A protein surface made of exposed strands and loops poses an awkward chemical problem. Its carboxylates and backbone carbonyls are already well served by water, so a binder must offer them equally good partners while covering the few nonpolar groups scattered among them. The site in this case was such a surface, on a cold shock domain-containing protein from Chloroflexota, and the binder was a helical miniprotein of 94 residues. All structures and effects on binding described here came from computational prediction, not from laboratory measurement.

Target sequence: MKTAVSSTTDTAEKDLSFTPPATIQIDPQTGKYLGRMKWFNSRKGYGFIMRGGGEEIFFHKSNTLVDPEQLQEGQWVLYDVEETNKGPEATDVEPYEGDTSLLE

Starting binder sequence: GATEEDIRELVRFFRSLSPEQRQALLFQFPRARRKVELLQKLSGEEREAYAERLERFKRREGPSELIIRLAASDRYEEAVRAVERALRELEAAQ

The predicted pose of the binder on its target:
Amino acid sequence: MKTAVSSTTDTAEKDLSFTPPATIQIDPQTGKYLGRMKWFNSRKGYGFIMRGGGEEIFFHKSNTLVDPEQLQEGQWVLYDVEETNKGPEATDVEPYEGDTSLLE
Amino acid sequence: GATEEDIRELVRFFRSLSPEQRQALLFQFPRARRKVELLQKLSGEEREAYAERLERFKRREGPSELIIRLAASDRYEEAVRAVERALRELEAAQ
């Protein structure tokens, strides 16, 4: 499609460079949730993961198992969820190394 | 360490659960395993910080000390196979 549609007045832009997960999925081998990296901001030290079903989840760099700068936009990741006073937060974030062709 | 009796106790506990609770345990057990593995590789301040996350996991999801002990042991895969076998037996009894 014409990504140049930026010439429109559509301010509710939802375009991602990747297809977000359709549903919230769990990897049976690890028991962890699957998601796709939305973005990570190194200056702020945090980012978001697209969970599925239109949901996003916050993560701080201190809760990753790898250097979060190595996590690319749209990359599949595994994570746990902890409930906090400010809502759910992703923890133990790591790259998913399995076959992504089976994921929705 | 973990013993054969620990595995039998886990299986008895698993069988006592509802189907929904059994599914939750099947995901909780490998998550516990990964957390224990990471803790064992960490040292100093990082280990202390991660130990706090393991304690929060225990409070939130409530894995028994039995689950944690088996997750930390060389019998983990044996325990997983035993729980999976128990599940198949329960489903076959339907």
């Amino acid at each position: 499609m014409k990504t140049a549609v930026s010439s429109t007045t559509d301010t509710a832009e939802k375009d991602l460079s990747f297809t977000p997960p359709a549903t919230i999925q769990i990897d049976p081998q690890t028991g962890k949730y699957l998601g796709r990296m939305k973005w990570f901001n190194s200056r702020k030290g945090y980012g978001f993961i697209m969970r599925g079903g239109g949901e996003e989840i916050f993560f701080h760099k201190s809760n990753t198992l790898v250097d979060p700068e190595q996590l690319q936009e749209g990359q599949w990741v595994l994570y746990d969820v902890e409930e906090t006073n400010k809502g759910p937060e992703a923890t133990d974030v790591e790259p998913y190394e399995g076959d992504t062709s089976l994921l929705e | 360490g973990a013993t054969e009796e620990d595995i039998r106790e886990l299986v008895r506990f698993f069988r006592s659960l509802s189907p929904e609770q059994r599914q939750a345990l099947l995901f909780q057990f490998p998550r516990a395993r990964r957390k224990v593995e990471l803790l064992q590789k960490l040292s100093g301040e990082e280990r202390e910080a991660y130990a706090e996350r393991l304690e929060r996991f225990k409070r939130r999801e409530g894995p028994s000390e039995l689950i944690i002990r088996l997750a930390a042991s060389d019998r983990y895969e044996e325990a997983v196979r035993a729980v999976e076998r128990a599940l198949r037996e329960l489903e076959a009894a339907q």

The target presented acidic side chains at D80, E82, E83, D92 and E94, a basic one at K32, and nonpolar ones at I26, P28 and L65. The binder met them with its second helix, which ran through positions 27 to 38, and its third, which ran through positions 50 to 60. Each trial made one or more swaps in the template, meaning the best design up to that point, and was judged against it.

In trial 1, a binder carrying R31V, R53K and R60Q was predicted to attach to the target far less firmly, and no reliable complex emerged. R31 had formed a salt bridge with target D80 and a hydrogen bond to the backbone of target G31, neither possible for a valine side chain. R53 had engaged target S62, N63 and D92, and R60 the backbone of target V81. The loss could not be assigned to any one swap, and the template stayed as it was.

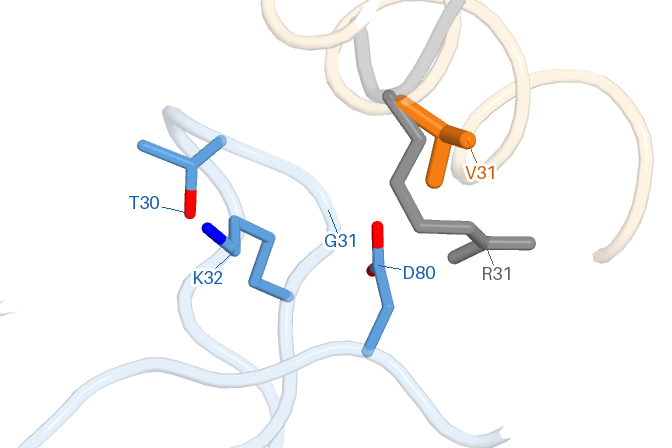
R31V overlaid on the template's pose near target T30, G31, K32 and D80, with the old side chain gray, the new one orange and target residues blue. In every panel, a dashed line is a polar contact in that particular model; the description keeps to bonds found in a majority of the models.

Incorporating L38H in trial 2 was expected to reduce affinity sharply, leaving the binder without a dependable placement. L38, on the second helix, had rested against target L65. A flat, polar imidazole may have been a poor substitute for leucine in this particular template, and the swap was dropped.

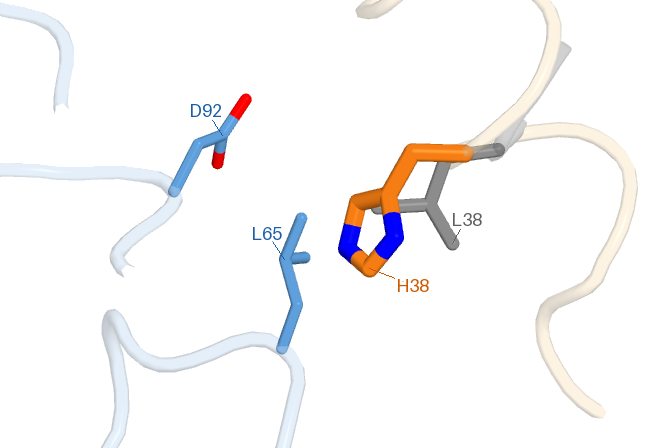
L38H overlaid on the template's pose near target L65 and D92.

In trial 3, R34K with Y50K greatly weakened modelled binding, and the docking became uncertain. R34 had lain against target T30 and paired with target E94, while Y50 had both covered and hydrogen-bonded to target D92. Lysine can pair with a carboxylate, but it lacks arginine's broad hydrogen-bonding head and tyrosine's ring. Positive charge at these positions apparently did not suffice, and neither swap was kept.

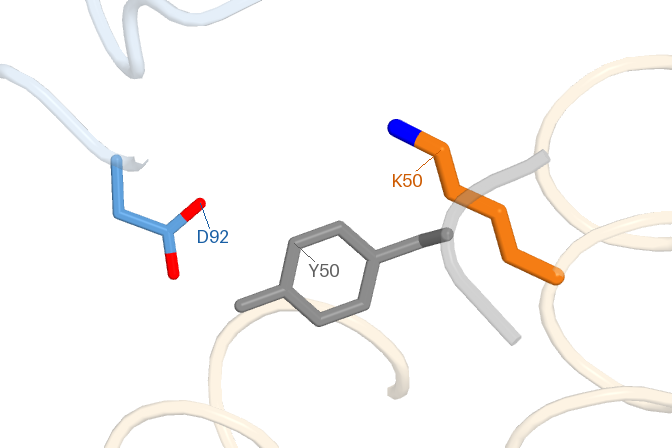
Y50K overlaid on the template's pose near target D92.

The pair G1Q and R60Q, in trial 4, was a predicted affinity-enhancing change. Position 1, at the binder's tip, made no lasting contact before or after. On the third helix, Q60 still leaned on target E82 but hydrogen-bonded to the backbone of target E83, whereas arginine had reached that of V81. A neutral amide could thus serve this acidic strand, although the gain belonged to the pair. This variant became the template.

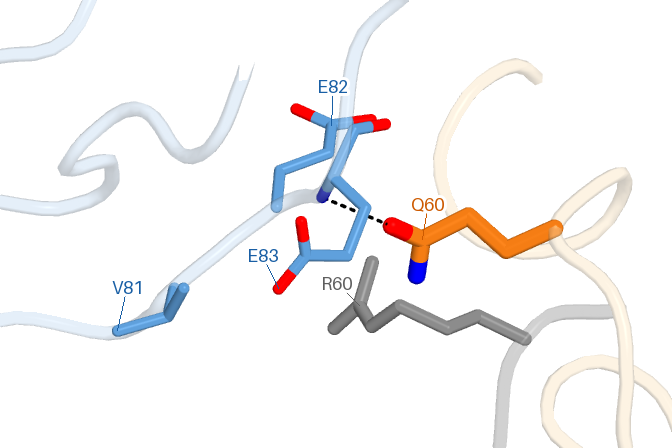
R60Q near target V81, E82 and E83.

As a result of P30R in trial 5, some predicted affinity was lost. Like the proline, R30 lay against target T30, and it added a hydrogen bond to the backbone of target P28. Elsewhere, Y50 came to touch target L65, and R34 no longer sat close to the like charge of target K32. These changes looked favorable and did not explain the decline. The template retained proline.

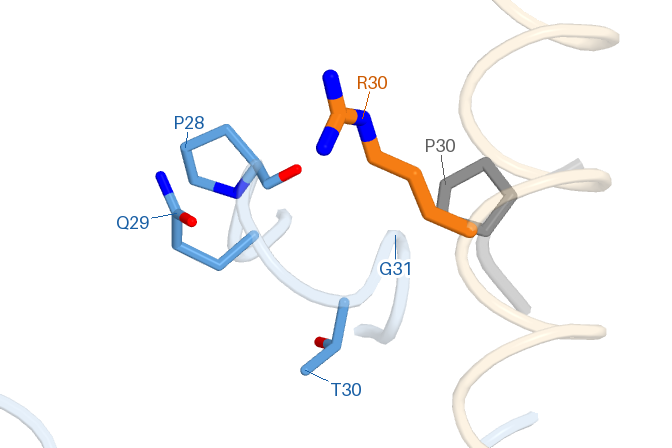
P30R near target P28, Q29, T30 and G31.

Carrying Y50F and F57I, the binder of trial 6 was expected to hold the target much less firmly, and its position could not be settled. Phenylalanine preserved the ring of Y50 but removed the hydroxyl suited to hydrogen bonding with target D92. F57, also on the third helix, had only grazed target E82. The pair was discarded without showing what the hydroxyl alone was worth.

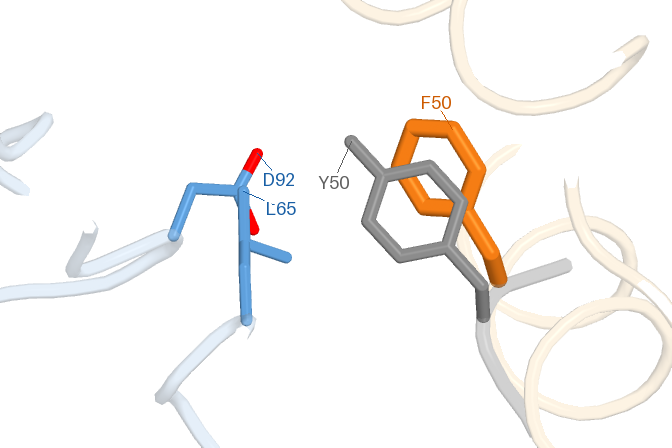
Y50F overlaid on the template's pose near target L65 and D92.

In trial 7, incorporating R31A and K35H cut computed affinity severely and gave no trustworthy complex. These residues, a turn apart on the second helix, had both paired with target D80, and K35 had also reached target D92. Alanine has no charge, and histidine is shorter than lysine and mostly neutral. The acids probably lost their partners, and the template was unchanged.

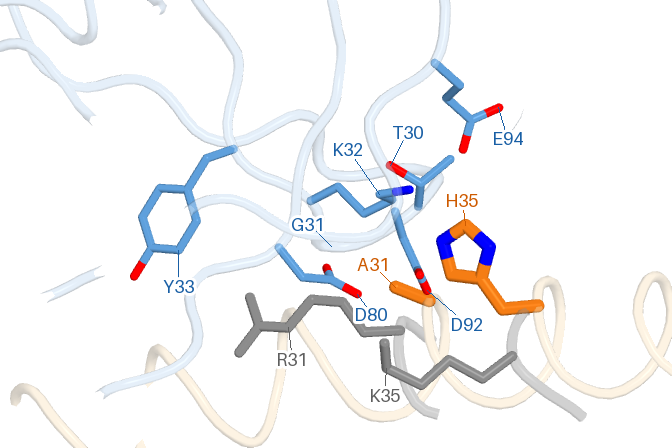
R31A and K35H overlaid on the template's pose near target G31, K32, D80 and D92.

L38I with R53A, in trial 8, strongly weakened predicted binding, with no well-defined binding mode. Isoleucine remained nonpolar but moved the branch point of the side chain that had met target L65. Alanine removed the guanidinium that had linked the backbone of target S62 with the carboxylate of target D92. That was the larger chemical change, though its effect was not isolated. Both swaps were set aside.

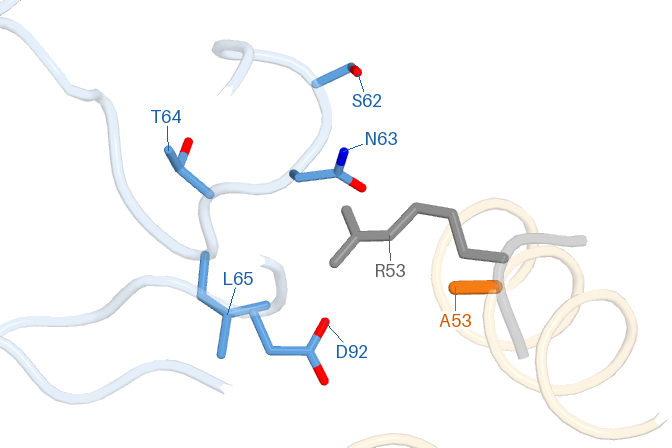
R53A overlaid on the template's pose near target S62, N63 and D92.

In trial 9, the combination of R34K and Q60D was computed to be a strongly affinity-reducing change, and the complex was left unresolved. Lysine again shortened the side chain that had paired with target E94. Aspartate put a negative charge where glutamine had lain beside target E82 and E83, making repulsion a plausible contributor. The template kept R34 and Q60.

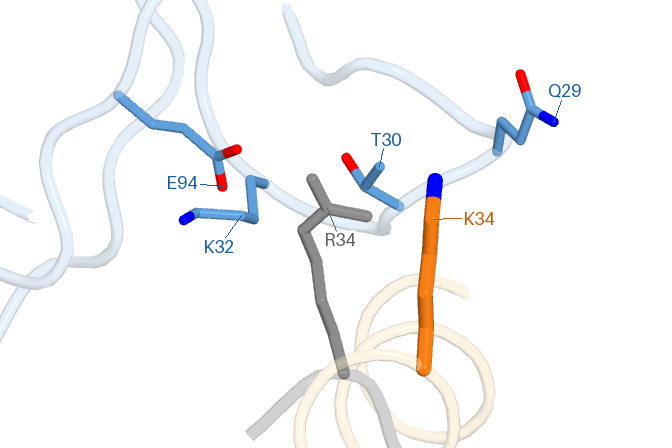
R34K overlaid on the template's pose near target T30, K32 and E94.

As a result of F27Y, R53H and F57W in trial 10, much predicted affinity was lost, along with any convincing placement. F27 had nestled against target I26 and G31, where tyrosine would add a hydroxyl needing a partner. Histidine probably could not span target S62 and D92 as R53 had, and tryptophan added bulk near target E82. Any of these might have mattered, and none went forward.

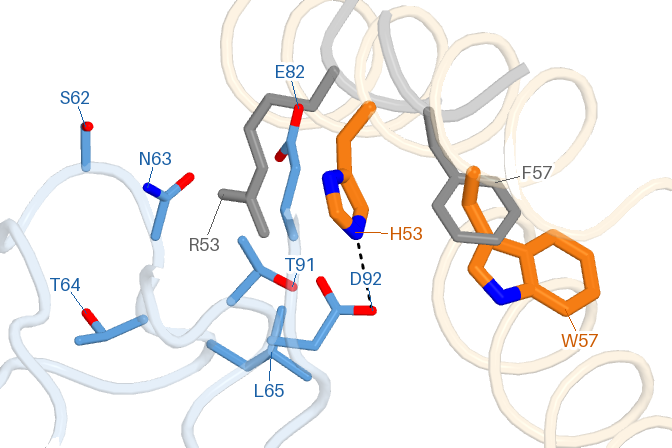
R53H and F57W near target S62, N63, E82 and D92.

With R31S and K35Y, the binder of trial 11 was modelled as attaching far less firmly, in no reliable orientation. Serine and tyrosine can donate hydrogen bonds, but neither could restore the salt bridges of R31 to target D80 or of K35 to target D80 and D92. The result echoed trial 7 and suggested a need for positive charge in this stretch. The template stood.

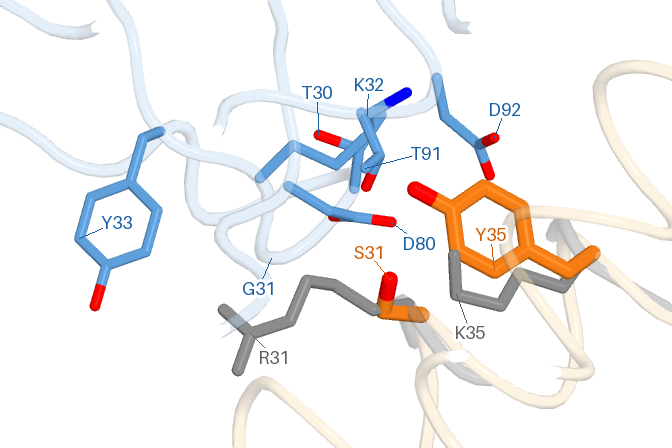
R31S and K35Y overlaid on the template's pose near target G31, D80 and D92.

Incorporating F57I alone, in trial 12, was predicted to reduce affinity greatly. The ring had only brushed target E82, and isoleucine made no regular contact at all. However, R53, one turn away, lost its hydrogen bond to the backbone of target S62, so the ring may have helped position that arginine. The swap was rejected, and it could by itself have accounted for the loss in trial 6.

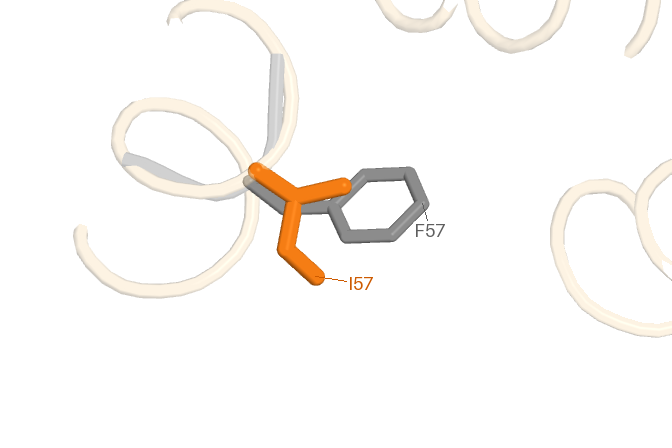
F57I with the earlier binder overlaid on the new pose and no target residue near enough to draw.

In trial 13, R34N weakened the expected binding. The short, neutral asparagine made only glancing contact with target T30 and K32 and gave up the salt bridge to target E94, while R31 ceased to lean on target K32. Removing a positive charge from beside that lysine apparently did not repay these losses. Arginine remained in the template.

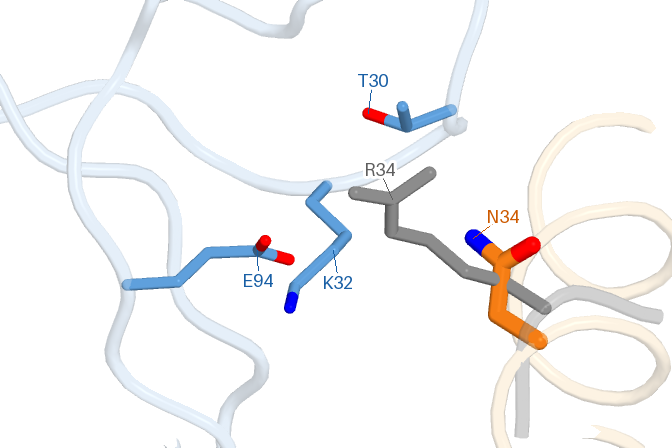
R34N near target T30, K32 and E94.

The set F27I, R31F and L38P, in trial 14, was a heavily affinity-reducing change in the model, which found no credible complex. It took away the ring lying on target I26 and G31 and the charge paired with target D80. It also replaced the leucine facing target L65 with proline, which tends to break helices. The causes could not be separated, and the set was dropped.

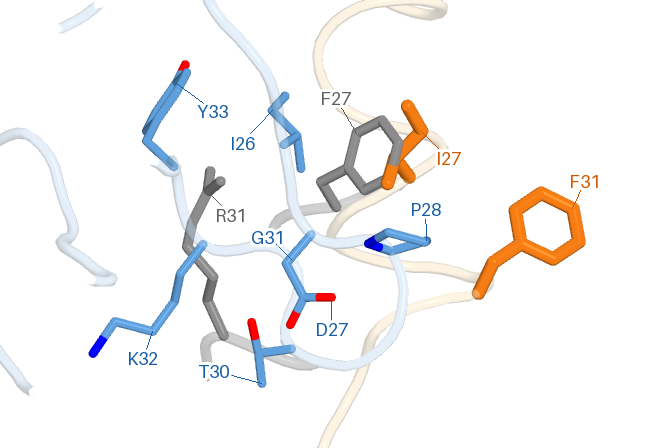
F27I and R31F overlaid on the template's pose near target I26, P28, G31 and K32.

As a result of K35A, L38I and Y50R in trial 15, computed affinity fell steeply and the docking was again unreliable. Alanine erased the salt bridges from K35 to target D80 and D92, and isoleucine reshaped the side chain facing target L65. Arginine offered target D92 a new positive partner in place of Y50, but this did not rescue the combination. The template was retained.

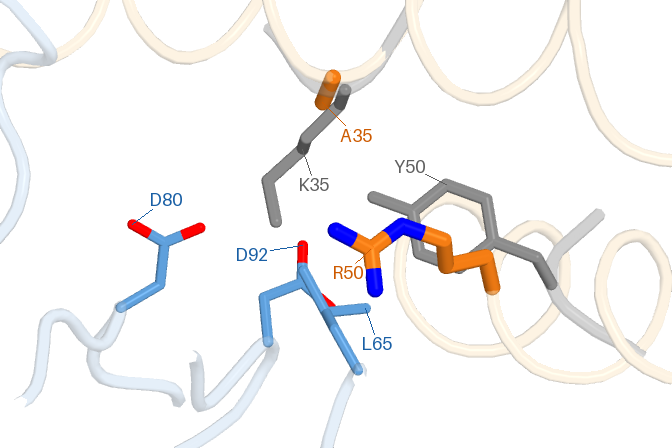
Y50R and K35A overlaid on the template's pose near target L65, D80 and D92.

Carrying F27Y and L38H, the binder of trial 16 was predicted to attach much less firmly, without a settled position. Both swaps added polarity at nonpolar contacts, the first beside target I26 and the second beside target L65. Since L38H alone had caused a large loss in a similar design, little could be concluded about the tyrosine. Neither was adopted.

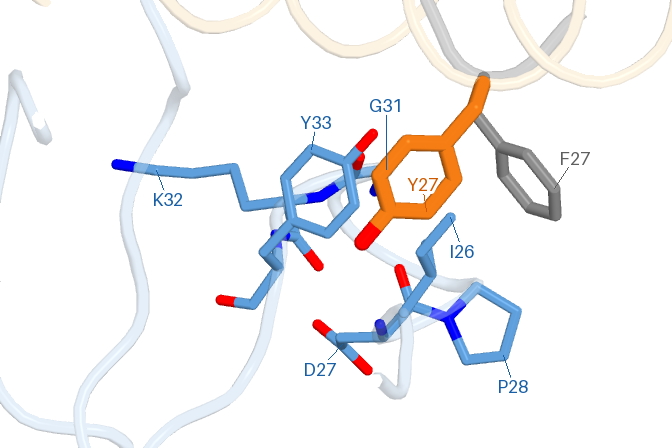
F27Y overlaid on the template's pose near target I26, P28 and G31.

In trial 17, incorporating L54F was expected to boost affinity. Neither residue at this third-helix position made lasting contact with the target. Yet F27 now lay against target P28, and R56 against target E82. The larger ring may have adjusted the packing of the binder's helices and so improved their fit indirectly. The variant became the template.

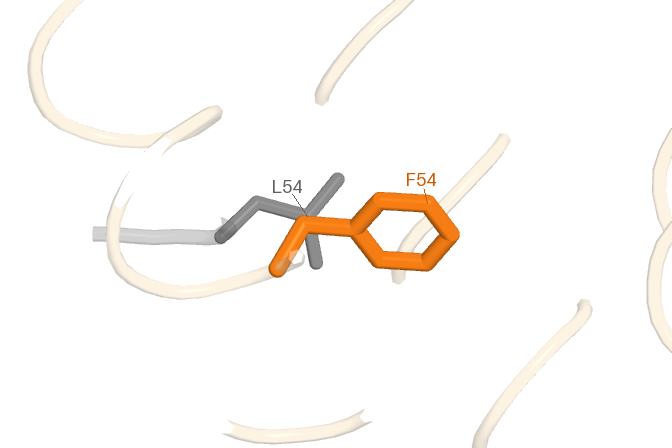
L54F, with no target residue near enough to draw.

P30R with L38F, in trial 18, strengthened modelled binding. R30 hydrogen-bonded to the backbone of target P28 and Q29 and lay along target Q29 and T30, while F38 maintained the contact with target L65. Arginine suits a loop with exposed carbonyls, but P30R alone had lowered predicted affinity in trial 5. The difference might have come from F38, from the inherited F54, or from their combination with R30. Both swaps entered the template.

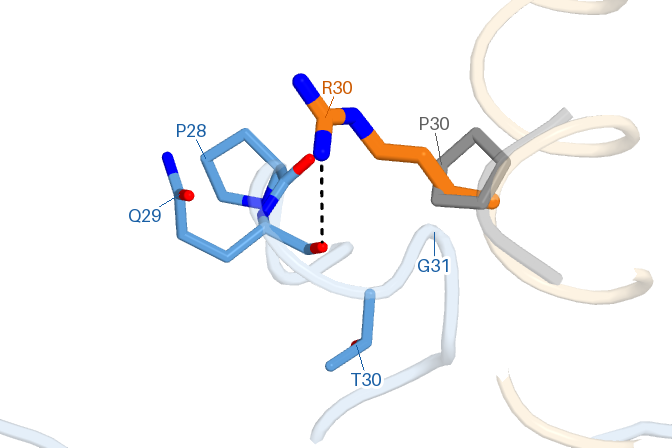
P30R near target P28, Q29, T30 and G31.

In trial 19, Q23L, V36I and F38H together were a predicted affinity-enhancing change. Positions 23 and 36, on the second helix, had no sustained target contact before or after, and their more hydrophobic replacements may have steadied the binder itself. H38 stayed against target L65, while R31 lost a backbone hydrogen bond with target T30. The contacts did not explain the gain. Histidine at 38, costly earlier, was at least tolerated in these surroundings, and all three swaps were kept.

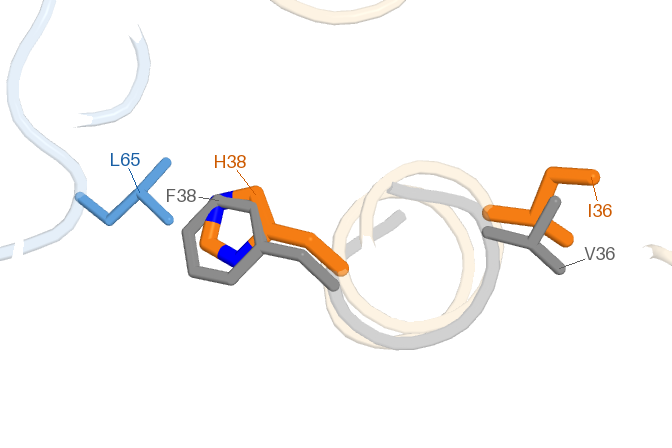
F38H and V36I, shown with target L65.

This variant was the best design overall, with a confidently modelled interface and predicted binding far stronger than at the start. It differed from the starting binder by G1Q, Q23L, P30R, V36I, L38H, L54F and R60Q.

Final binder sequence: QATEEDIRELVRFFRSLSPEQRLALLFQFRRARRKIEHLQKLSGEEREAYAERFERFKRQEGPSELIIRLAASDRYEEAVRAVERALRELEAAQ

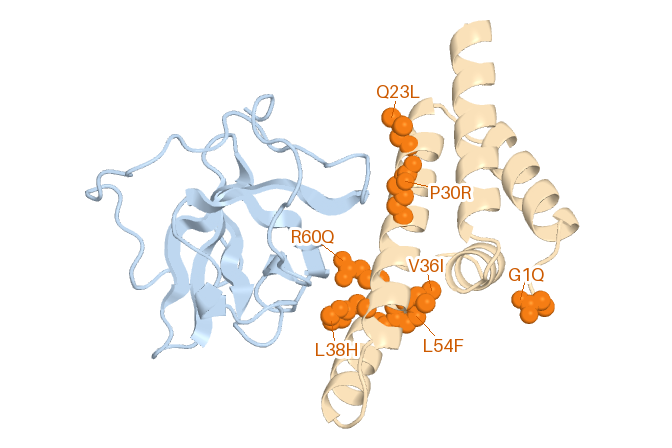
The whole final complex, with the target pale blue, the binder pale orange and side chains that differ from the start as orange spheres.

Taken together, the predictions favored long, positive binder side chains facing the target's acids: K35 for target D80 and D92, R53 for target D92 and the S62 backbone, R34 for target E94, and R56 for target E82. Of these, only R34 was tested alone, and R56 was never varied. They also favored hydrogen-bond donors along the target's exposed backbone, with R31 at target G31, Q60 at target E83 and, in the later templates, R30 at target P28 and Q29. Rings completed the interface, with F27 on target I26 and P28 and Y50 on target D92. Target L65 accepted leucine, phenylalanine or histidine at binder position 38, but the choice depended on the rest of the design.

The predictions also favored phenylalanine at binder positions 54 and 57, despite little or no direct contact with the target. They disfavored isoleucine at 57 and asparagine at 34. On the weaker evidence of combined swaps, they argued against shortening or neutralizing R31, K35 or R53, replacing F27 or Y50, putting proline at 38, or placing an acid beside target E82 and E83.